# Substitutions in a minibinder against a YciI family protein

The target was a YciI family protein from Roseobacteraceae.

Target sequence: MKFVILFEDAPDADPDTRKTHMTRHLDFLERHSDKIEAAGPLSDTARLGRDGMWIVEADAEEDVDRLVQEDPFWPTGLRKSYAIIKWTQVYAAGSRLIAPS

Starting binder sequence: SREELLARMRAEGRRVSNLSREFYDLRAAGASEEELRAALRRTVRALVRLERLAEAAEASPQDRYNVARRRRVLRRLAERSGLDFDEVLREVRQ

Co-folded model of the target and the binder:
């Protein structure tokens, strides 16, 4: 199964938190690169509380919860919350991933 | 049954994940090329089993894409470690 994870940052988080923890965060992403297909910050110009995103392959939502909480960013208080959304990937890298009909 | 094959495919996927992390951790600890090559061989063996299970289970296009992505990720990890992924893959397939 594949999931989109949307992160909301705490509005009062230390502005240096990402800088301070970035190396360990990137090492964590690489260590789990078989599961974490993509990760990065979002420019939340619409102020919808969506400050970061992951794309993750996992067997269950509970596996994604554990993965989020293992991230060095999690205990820093950078993230206020996250939403785990099951995602049907219909197209990637020039390929259709569903049957034509 | 297809359900049993899918369950085995998911279990093998978890094994590939665990072995990939073991390989990463050995590299981070400065393990020898022989140790890294042995760890890669174990991971590639699990990957080949995963690919065979996905084929036998007639896995969905999305599952097949995800399995193919795991191969690409492991290849890049091996290359960053100075190892020849294709050579190890050939050895495992013998």
């Amino acid at each position: 199964m594949k999931f989109v994870i949307l992160f909301e940052d705490a509005p009062d988080a230390d502005p240096d938190t990402r800088k301070t923890h970035m190396t360990r965060h990137l090492d964590f992403l690489e260590r789990h690169s078989d599961k974490i297909e993509a990760a990065g910050p979002l420019s939340d110009t619409a102020r919808l509380g969506r400050d970061g995103m992951w794309i993750v392959e996992a067997d269950a939502e509970e596996d994604v919860d554990r993965l989020v909480q293992e991230d060095p960013f999690w205990p820093t208080g950078l993230r206020k919350s996250y939403a785990i959304i099951k995602w049907t990937q219909v197209y990637a890298a020039g390929s259709r991933l569903i049957a034509p009909s | 049954s297809r359900e049993e094959l899918l369950a085995r495919m998911r279990a093998e996927g978890r094994r590939v994940s665990n072995l990939s992390r073991e390989f990463y951790d050995l590299r981070a600890a400065g393990a020898s090329e022989e140790e890294l090559r042995a760890a890669l061989r174990r991971t590639v063996r699990a990957l080949v089993r995963l690919e065979r299970l996905a084929e036998a289970a007639e896995a969905s296009p999305q599952d097949r894409y995800n399995v193919a992505r795991r191969r690409r990720v492991l290849r890049r990890l091996a290359e960053r470690s100075g190892l020849d992924f294709d050579e190890v893959l050939r050895e495992v397939r013998q």

All structures and binding effects reported here were computed, and none was measured.

## Round 1: p.Ser81Ala

Binder Ser81, in helix 3, had no persistent contact with the target. The p.Ser81Ala variant showed improved predicted binding over the starting design and became the baseline. Ala81 made no persistent contact either, and binder Gln62 lost a hydrogen bond to target Gln89. The contacts did not explain the gain, although alanine may have stabilized the helix.

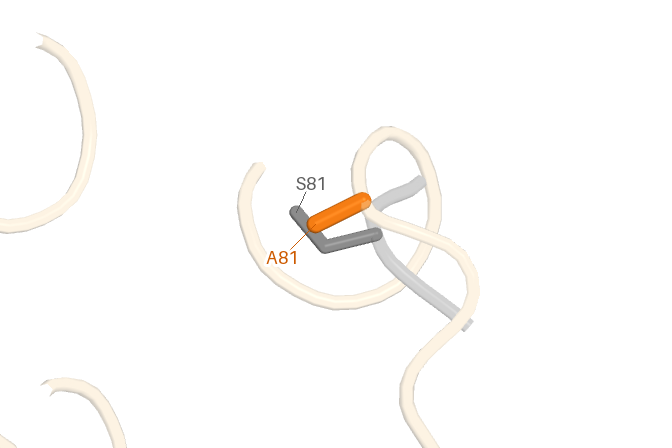
The p.Ser81Ala site, with the old side chain in gray and the new in orange; target residues, blue in close-ups, are too distant to appear here. Dashes in these pictures mark polar contacts in a single prediction; the text follows the consensus of the predictions, so the two can differ.

## Round 2: p.Ala28Met, p.Gln62Val and p.Arg70Lys

Binder Ala28, in helix 1, had no stable target contact. In helix 3, Gln62 hydrogen-bonded to the backbone of target Gln89, and Arg70 formed a salt bridge with target Glu57. With all three substitutions present, the binder's modelled hold on the target tightened, and the set was carried forward.

Met28 gained no stable contact, Val62 rested against target Leu97, and Lys70 formed salt bridges with both target Asp34 and Glu57. Binder Ser17 also settled against target Asp34, while binder Arg21, Asn66 and Arg69 lost polar contacts. Lysine may have fitted well between the two carboxylates, but its contribution was not isolated.

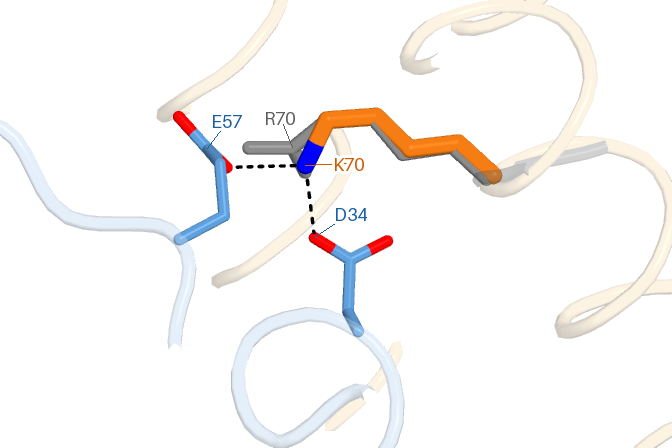
The p.Arg70Lys substitution beside target Asp34 and Glu57.

## Round 3: p.Ser17Asn

Binder Ser17, in helix 1, lay against target Asp34 and hydrogen-bonded to it. When assessed for binding, the p.Ser17Asn variant was predicted to bind far less strongly than the baseline, and it was dropped.

Asn17 still touched target Asp34 but made no hydrogen bond, and binder Arg69 lost its salt bridge with target Glu37. The short serine hydroxyl probably met the carboxylate at a distance and angle that the longer amide could not match.

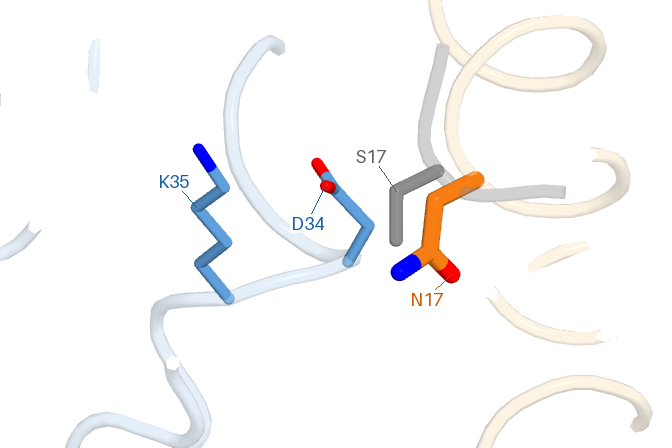
The p.Ser17Asn substitution with target Asp34 and Lys35.

## Round 4: p.Tyr24Asn

Binder Tyr24, in helix 1, lay across target Glu30 and Arg31 and hydrogen-bonded to the backbone of target Asp27. The computed annotation for p.Tyr24Asn was strongly affinity-reducing, so tyrosine stayed.

Asn24 hydrogen-bonded to the backbone of target Glu30 but did not reproduce the ring's packing. Binder Met28 came into contact with target Asp27 and Arg31, while binder Arg21 drew away from the latter. The small amide likely could not replace a broad ring covering the aliphatic parts of these charged target side chains.

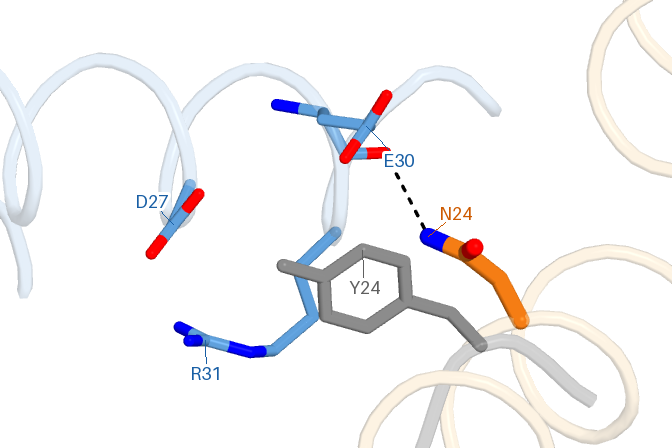
The p.Tyr24Asn substitution with target Asp27, Glu30 and Arg31.

## Round 5: p.Arg21Val

Binder Arg21, in helix 1, touched target Arg31 and His32, with its positive charge near those of target Arg31 and Lys35. Modelling suggested that p.Arg21Val enhanced recognition of the target, and the substitution joined the baseline.

Val21 kept the contact with target Arg31, and binder Ser17 now also reached target Lys35. A compact, neutral side chain plausibly relieved electrostatic repulsion while preserving useful packing.

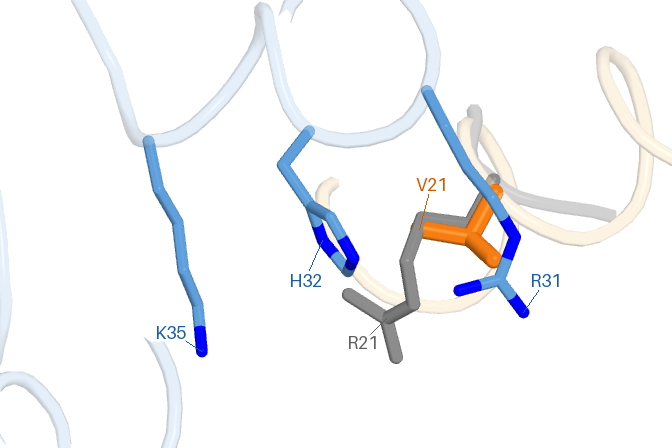
The p.Arg21Val substitution facing target Arg31, His32 and Lys35.

## Round 6: p.Ser17Asn

In the Val21 baseline, binder Ser17 hydrogen-bonded to target Asp34 and touched both that residue and target Lys35. The p.Ser17Asn variant showed greatly reduced predicted binding and was not kept.

Asn17 retained both packing contacts but lacked the hydrogen bond, and no other contact changed. Together with round 3, this pointed to the serine's hydrogen bond as the likely source of its advantage.

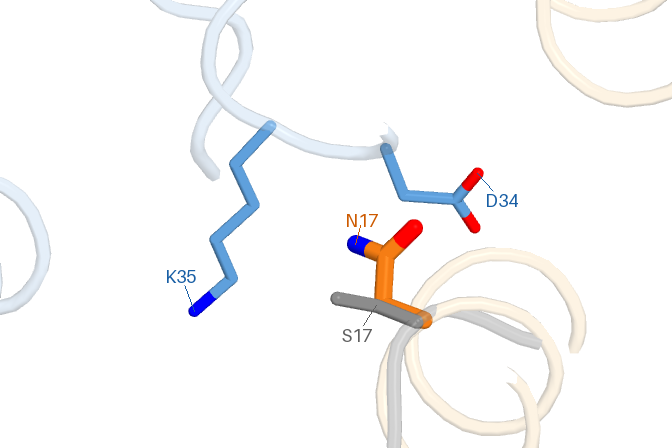
The p.Ser17Asn substitution next to target Asp34 and Lys35.

## Round 7: p.Tyr24Phe

The ring of binder Tyr24 covered target Glu30 and Arg31, and the residue hydrogen-bonded to the backbone of target Asp27. With p.Tyr24Phe present, the binder's predicted hold loosened sharply, and the baseline was retained.

The variant could not be placed reliably on the target, so its contacts were unknown. Only a hydroxyl had been removed, which suggested that its hydrogen bond helped to position this particular baseline, though that reading was uncertain.

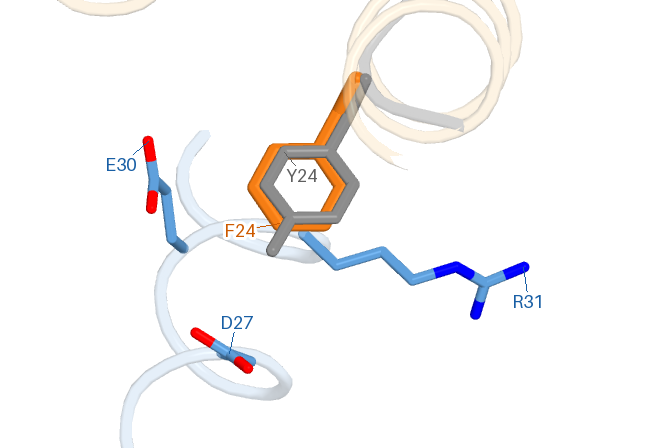
The p.Tyr24Phe variant laid onto the baseline pose, with target Asp27, Glu30 and Arg31.

## Round 8: p.Pro61Met, p.Arg69Lys and p.Leu77Asn

All three positions lay in binder helix 3. Pro61 touched target Leu97, and Leu77 only grazed target Glu30 and Ser33. Arg69 formed a salt bridge with target Glu37 and hydrogen-bonded to the backbone of target Ser33 and Asp34. On assessment, the variant was predicted to bind less strongly than the baseline, and none of the substitutions was kept.

Met61 spread over target Leu97, Ile98 and Ala99, and Asn77 hydrogen-bonded to target Ser33. Lys69 still touched target Glu37 but lost the salt bridge and backbone bonds. Losing arginine's branched set of hydrogen-bond donors may have outweighed the gains, although the three effects were not separated.

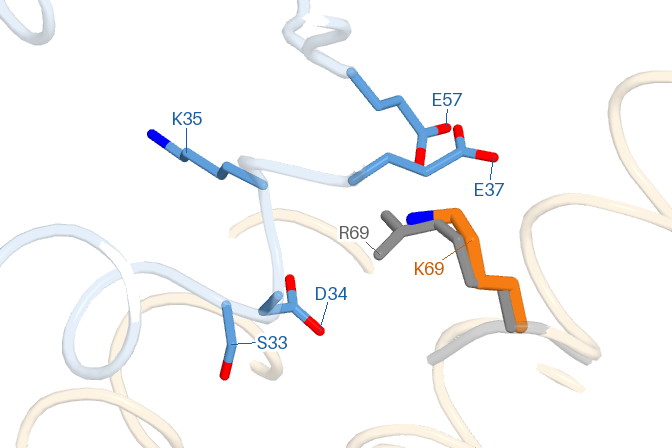
The p.Arg69Lys substitution among target Ser33, Asp34, Lys35, Glu37 and Glu57.

## Round 9: p.Pro61Ala, p.Val62Phe and p.Arg80Asn

In binder helix 3, Pro61 and Val62 both contacted target Leu97, while Arg80 formed a salt bridge with target Glu30. The predicted annotation for the combination was strongly affinity-reducing, and it was discarded.

No dependable binding geometry emerged. Asparagine would be unable to keep the salt bridge, and phenylalanine might have crowded the target loop, but neither explanation could be checked against contacts.

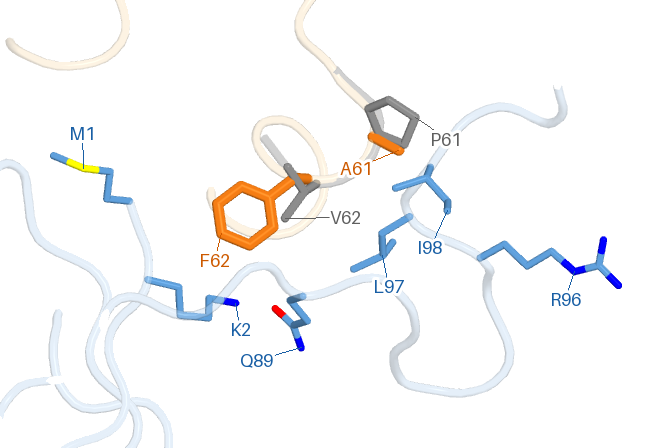
The variant carrying p.Val62Phe and p.Pro61Ala laid onto the baseline pose, near target Lys2, Gln89, Leu97 and Ile98.

## Round 10: p.Val62Gln

Binder Val62 rested against target Leu97, and p.Val62Gln restored the starting residue at this position. Modelling suggested that the substitution enhanced recognition of the target, and it was carried forward.

Gln62 kept the packing against target Leu97 and added a hydrogen bond to its backbone. Binder Tyr65 gained contact with target Gln89, and binder Asn66 switched its hydrogen bond from target Lys2 to Glu57. Glutamine probably suited this loop by offering both methylene groups for packing and an amide for the exposed backbone. The gain in round 2 had therefore likely come from one or both of the other substitutions.

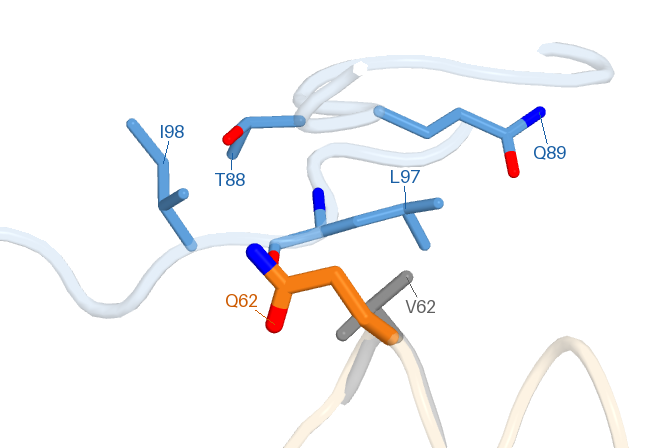
The p.Val62Gln substitution with target Thr88, Gln89, Leu97 and Ile98.

## Round 11: p.Ser20Met

Binder Ser20, in helix 1, made only marginal contact with target Asp34. The p.Ser20Met variant showed reduced binding in the prediction, so serine remained.

Met20 pressed against target Asp34, but binder Ser17 lost contact with target Lys35. Binder Gln62 also lost its hydrogen bond to target Leu97, and binder Tyr65 parted from target Gln89. Nonpolar bulk beside the carboxylate may have hindered its solvation and unsettled the wider fit.

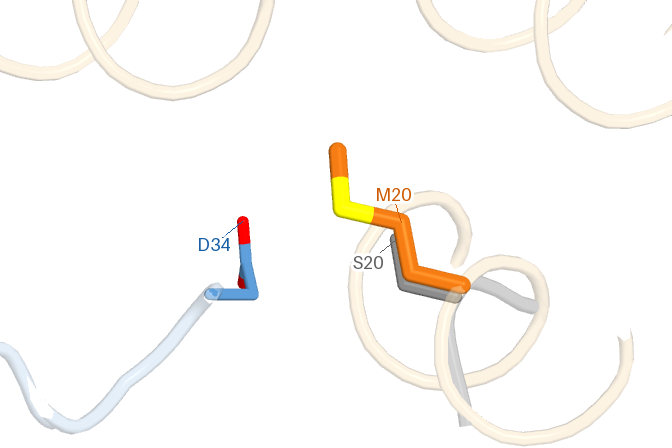
The p.Ser20Met substitution beside target Asp34.

## Round 12: p.Pro61Ala

Binder Pro61, at the start of helix 3, leaned on target Leu97. With p.Pro61Ala present, the binder's computed hold stayed about the same, and the baseline kept proline.

Ala61 also contacted target Leu97, although binder Gln62 lost its hydrogen bond to that residue's backbone. A small nonpolar side chain appeared sufficient here, making this substitution an unlikely sole cause of the decline in round 9.

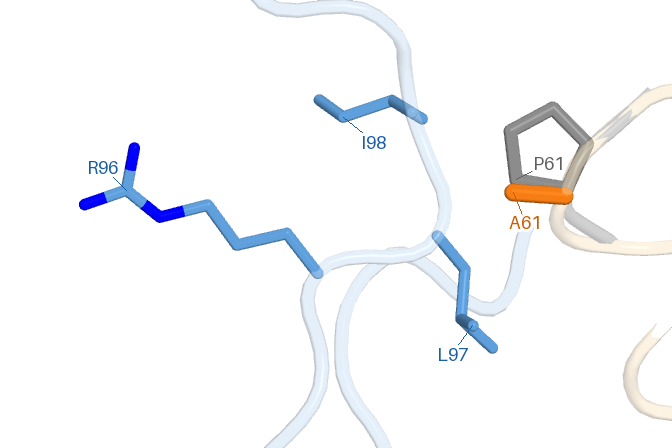
The p.Pro61Ala substitution with target Arg96, Leu97 and Ile98.

## Round 13: p.Tyr24Phe

In the Gln62 baseline, binder Tyr24 still covered target Glu30 and Arg31 and bonded to the backbone of target Asp27. Assessed in this background, the p.Tyr24Phe variant was predicted to bind about as strongly as the baseline, and it was not adopted.

Phe24 lay against target Asp27, Glu30 and Arg31, and binder Leu77 gained contact with target Glu30. The ring alone thus seemed adequate, in contrast to round 7. The two backgrounds differed only at binder position 62, so firmer anchoring by glutamine may have made the hydroxyl dispensable.

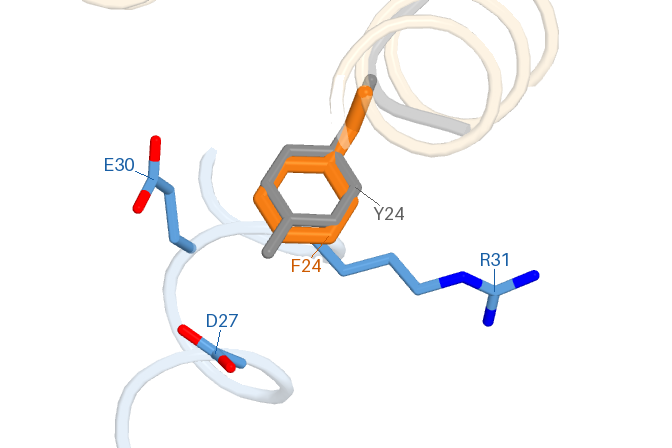
The p.Tyr24Phe substitution alongside target Asp27, Glu30 and Arg31.

## Round 14: p.Val21Tyr, p.Arg42Glu and p.Gln62Ala

Binder Val21 touched target Arg31, binder Arg42 in helix 2 had no lasting target contact, and binder Gln62 both touched and hydrogen-bonded to target Leu97. The computed annotation for this set was affinity-reducing, and the baseline stood.

Tyr21 hydrogen-bonded to target Arg31 and reached target His32, while Glu42 found no partner. Ala62 made only a backbone-to-backbone hydrogen bond with target Leu97, and binder Ser17, Tyr65 and Asn66 lost interactions. Removing the glutamine side chain was a plausible cause, but the other substitutions could have contributed.

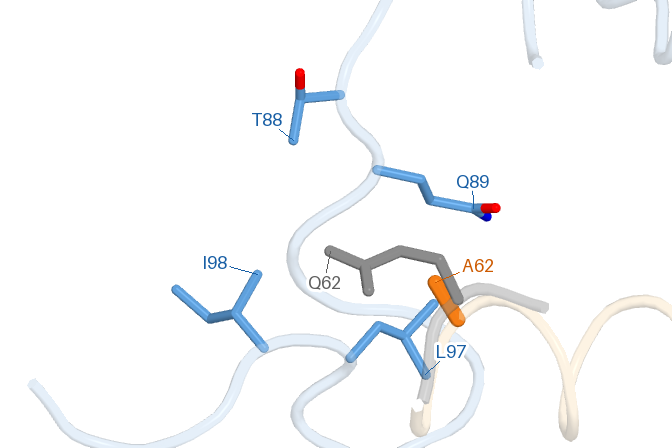
The p.Gln62Ala substitution with target Thr88, Gln89, Leu97 and Ile98.

## Round 15: p.Ser17Gln, p.Tyr24Phe and p.Gln62Arg

Binder Ser17, Tyr24 and Gln62 hydrogen-bonded to target Asp34, Asp27 and Leu97, respectively. Modelling suggested that replacing all three severely hindered recognition of the target, and the variant was set aside.

The binder adopted a different pose, with Gln17 on target Thr76, Phe24 against target Glu70, Pro72 and Pro75, and Arg62 just brushing target Pro11. These contacts probably reflected loss of the original site after several anchors changed together, and no single substitution could be held responsible.

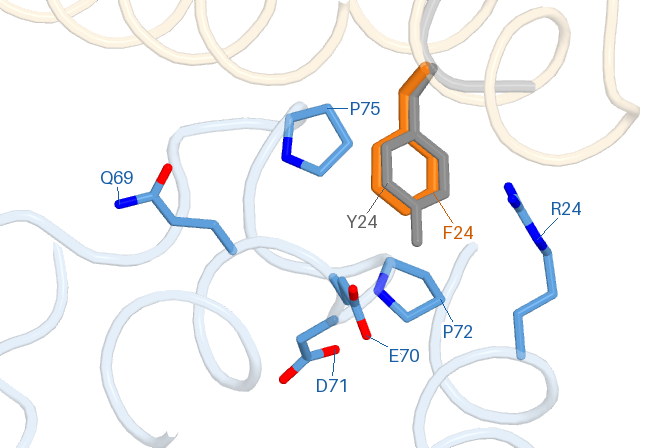
The p.Tyr24Phe site with the baseline binder laid onto the variant's pose, near target Glu70, Pro72 and Pro75.

## Round 16: p.Gln62Trp

Binder Gln62 lay against target Leu97 and hydrogen-bonded to its backbone. The p.Gln62Trp variant showed greatly reduced predicted binding and was not kept.

The pose shifted, placing Trp62 against target Pro11 and Lys80. Binder Ser17, Tyr65 and Asn66 lost their packing with target Lys35, Gln89 and Lys2, respectively. The indole was probably too bulky for the space that glutamine had occupied.

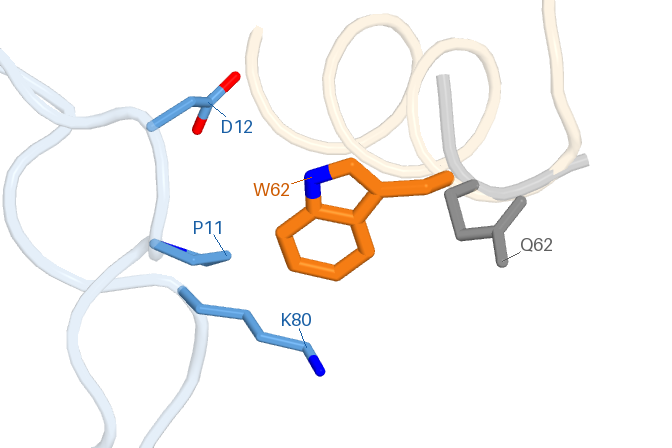
The p.Gln62Trp site with the baseline binder laid onto the variant's pose, near target Pro11, Asp12 and Lys80.

## The design with p.Arg21Val, p.Ala28Met, p.Arg70Lys and p.Ser81Ala

The round 10 variant was the best overall. Its predicted binding was far better than that of the starting design, and its interface was modelled with confidence.

Final binder sequence: SREELLARMRAEGRRVSNLSVEFYDLRMAGASEEELRAALRRTVRALVRLERLAEAAEASPQDRYNVARKRRVLRRLAERAGLDFDEVLREVRQ

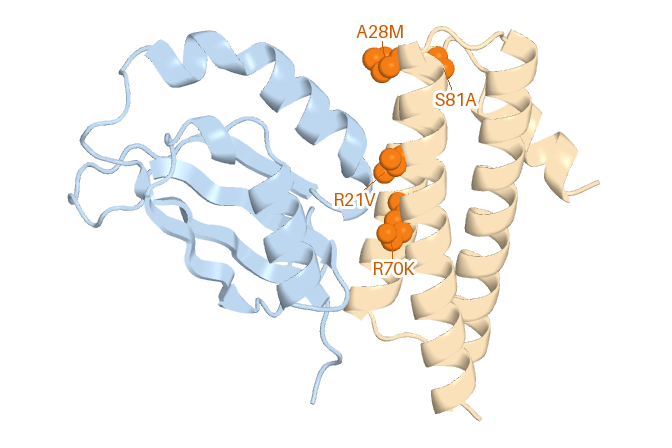
The final complex, with the target in pale blue, the binder in pale orange and the side chains that differ from the start as orange spheres.

## What the predictions favored

On binder helix 1, the predictions favored serine at position 17 to hydrogen-bond with target Asp34, a compact neutral residue at 21 beside target Arg31, and an aromatic ring at 24 over target Glu30 and Arg31. Tyrosine was the safer ring, as tolerance of phenylalanine depended on the background. Binder Arg14, Asp25 and Arg27 formed salt bridges with target Asp59, Arg31 and Glu30, respectively, but were never varied.

On binder helix 3, they favored proline or alanine at 61 and glutamine at 62, which met target Leu97 together with binder Tyr65. Basic binder residues matched the target's carboxylates: Arg69 with target Glu37, Lys70 with target Asp34 and Glu57, and Arg80 with target Glu30. These three positions were varied only in combinations, so their individual worth remained an inference.

The predictions disfavored asparagine at binder position 17 or 24, methionine at 20, arginine at 21 near the target's positive charges, and tryptophan at 62.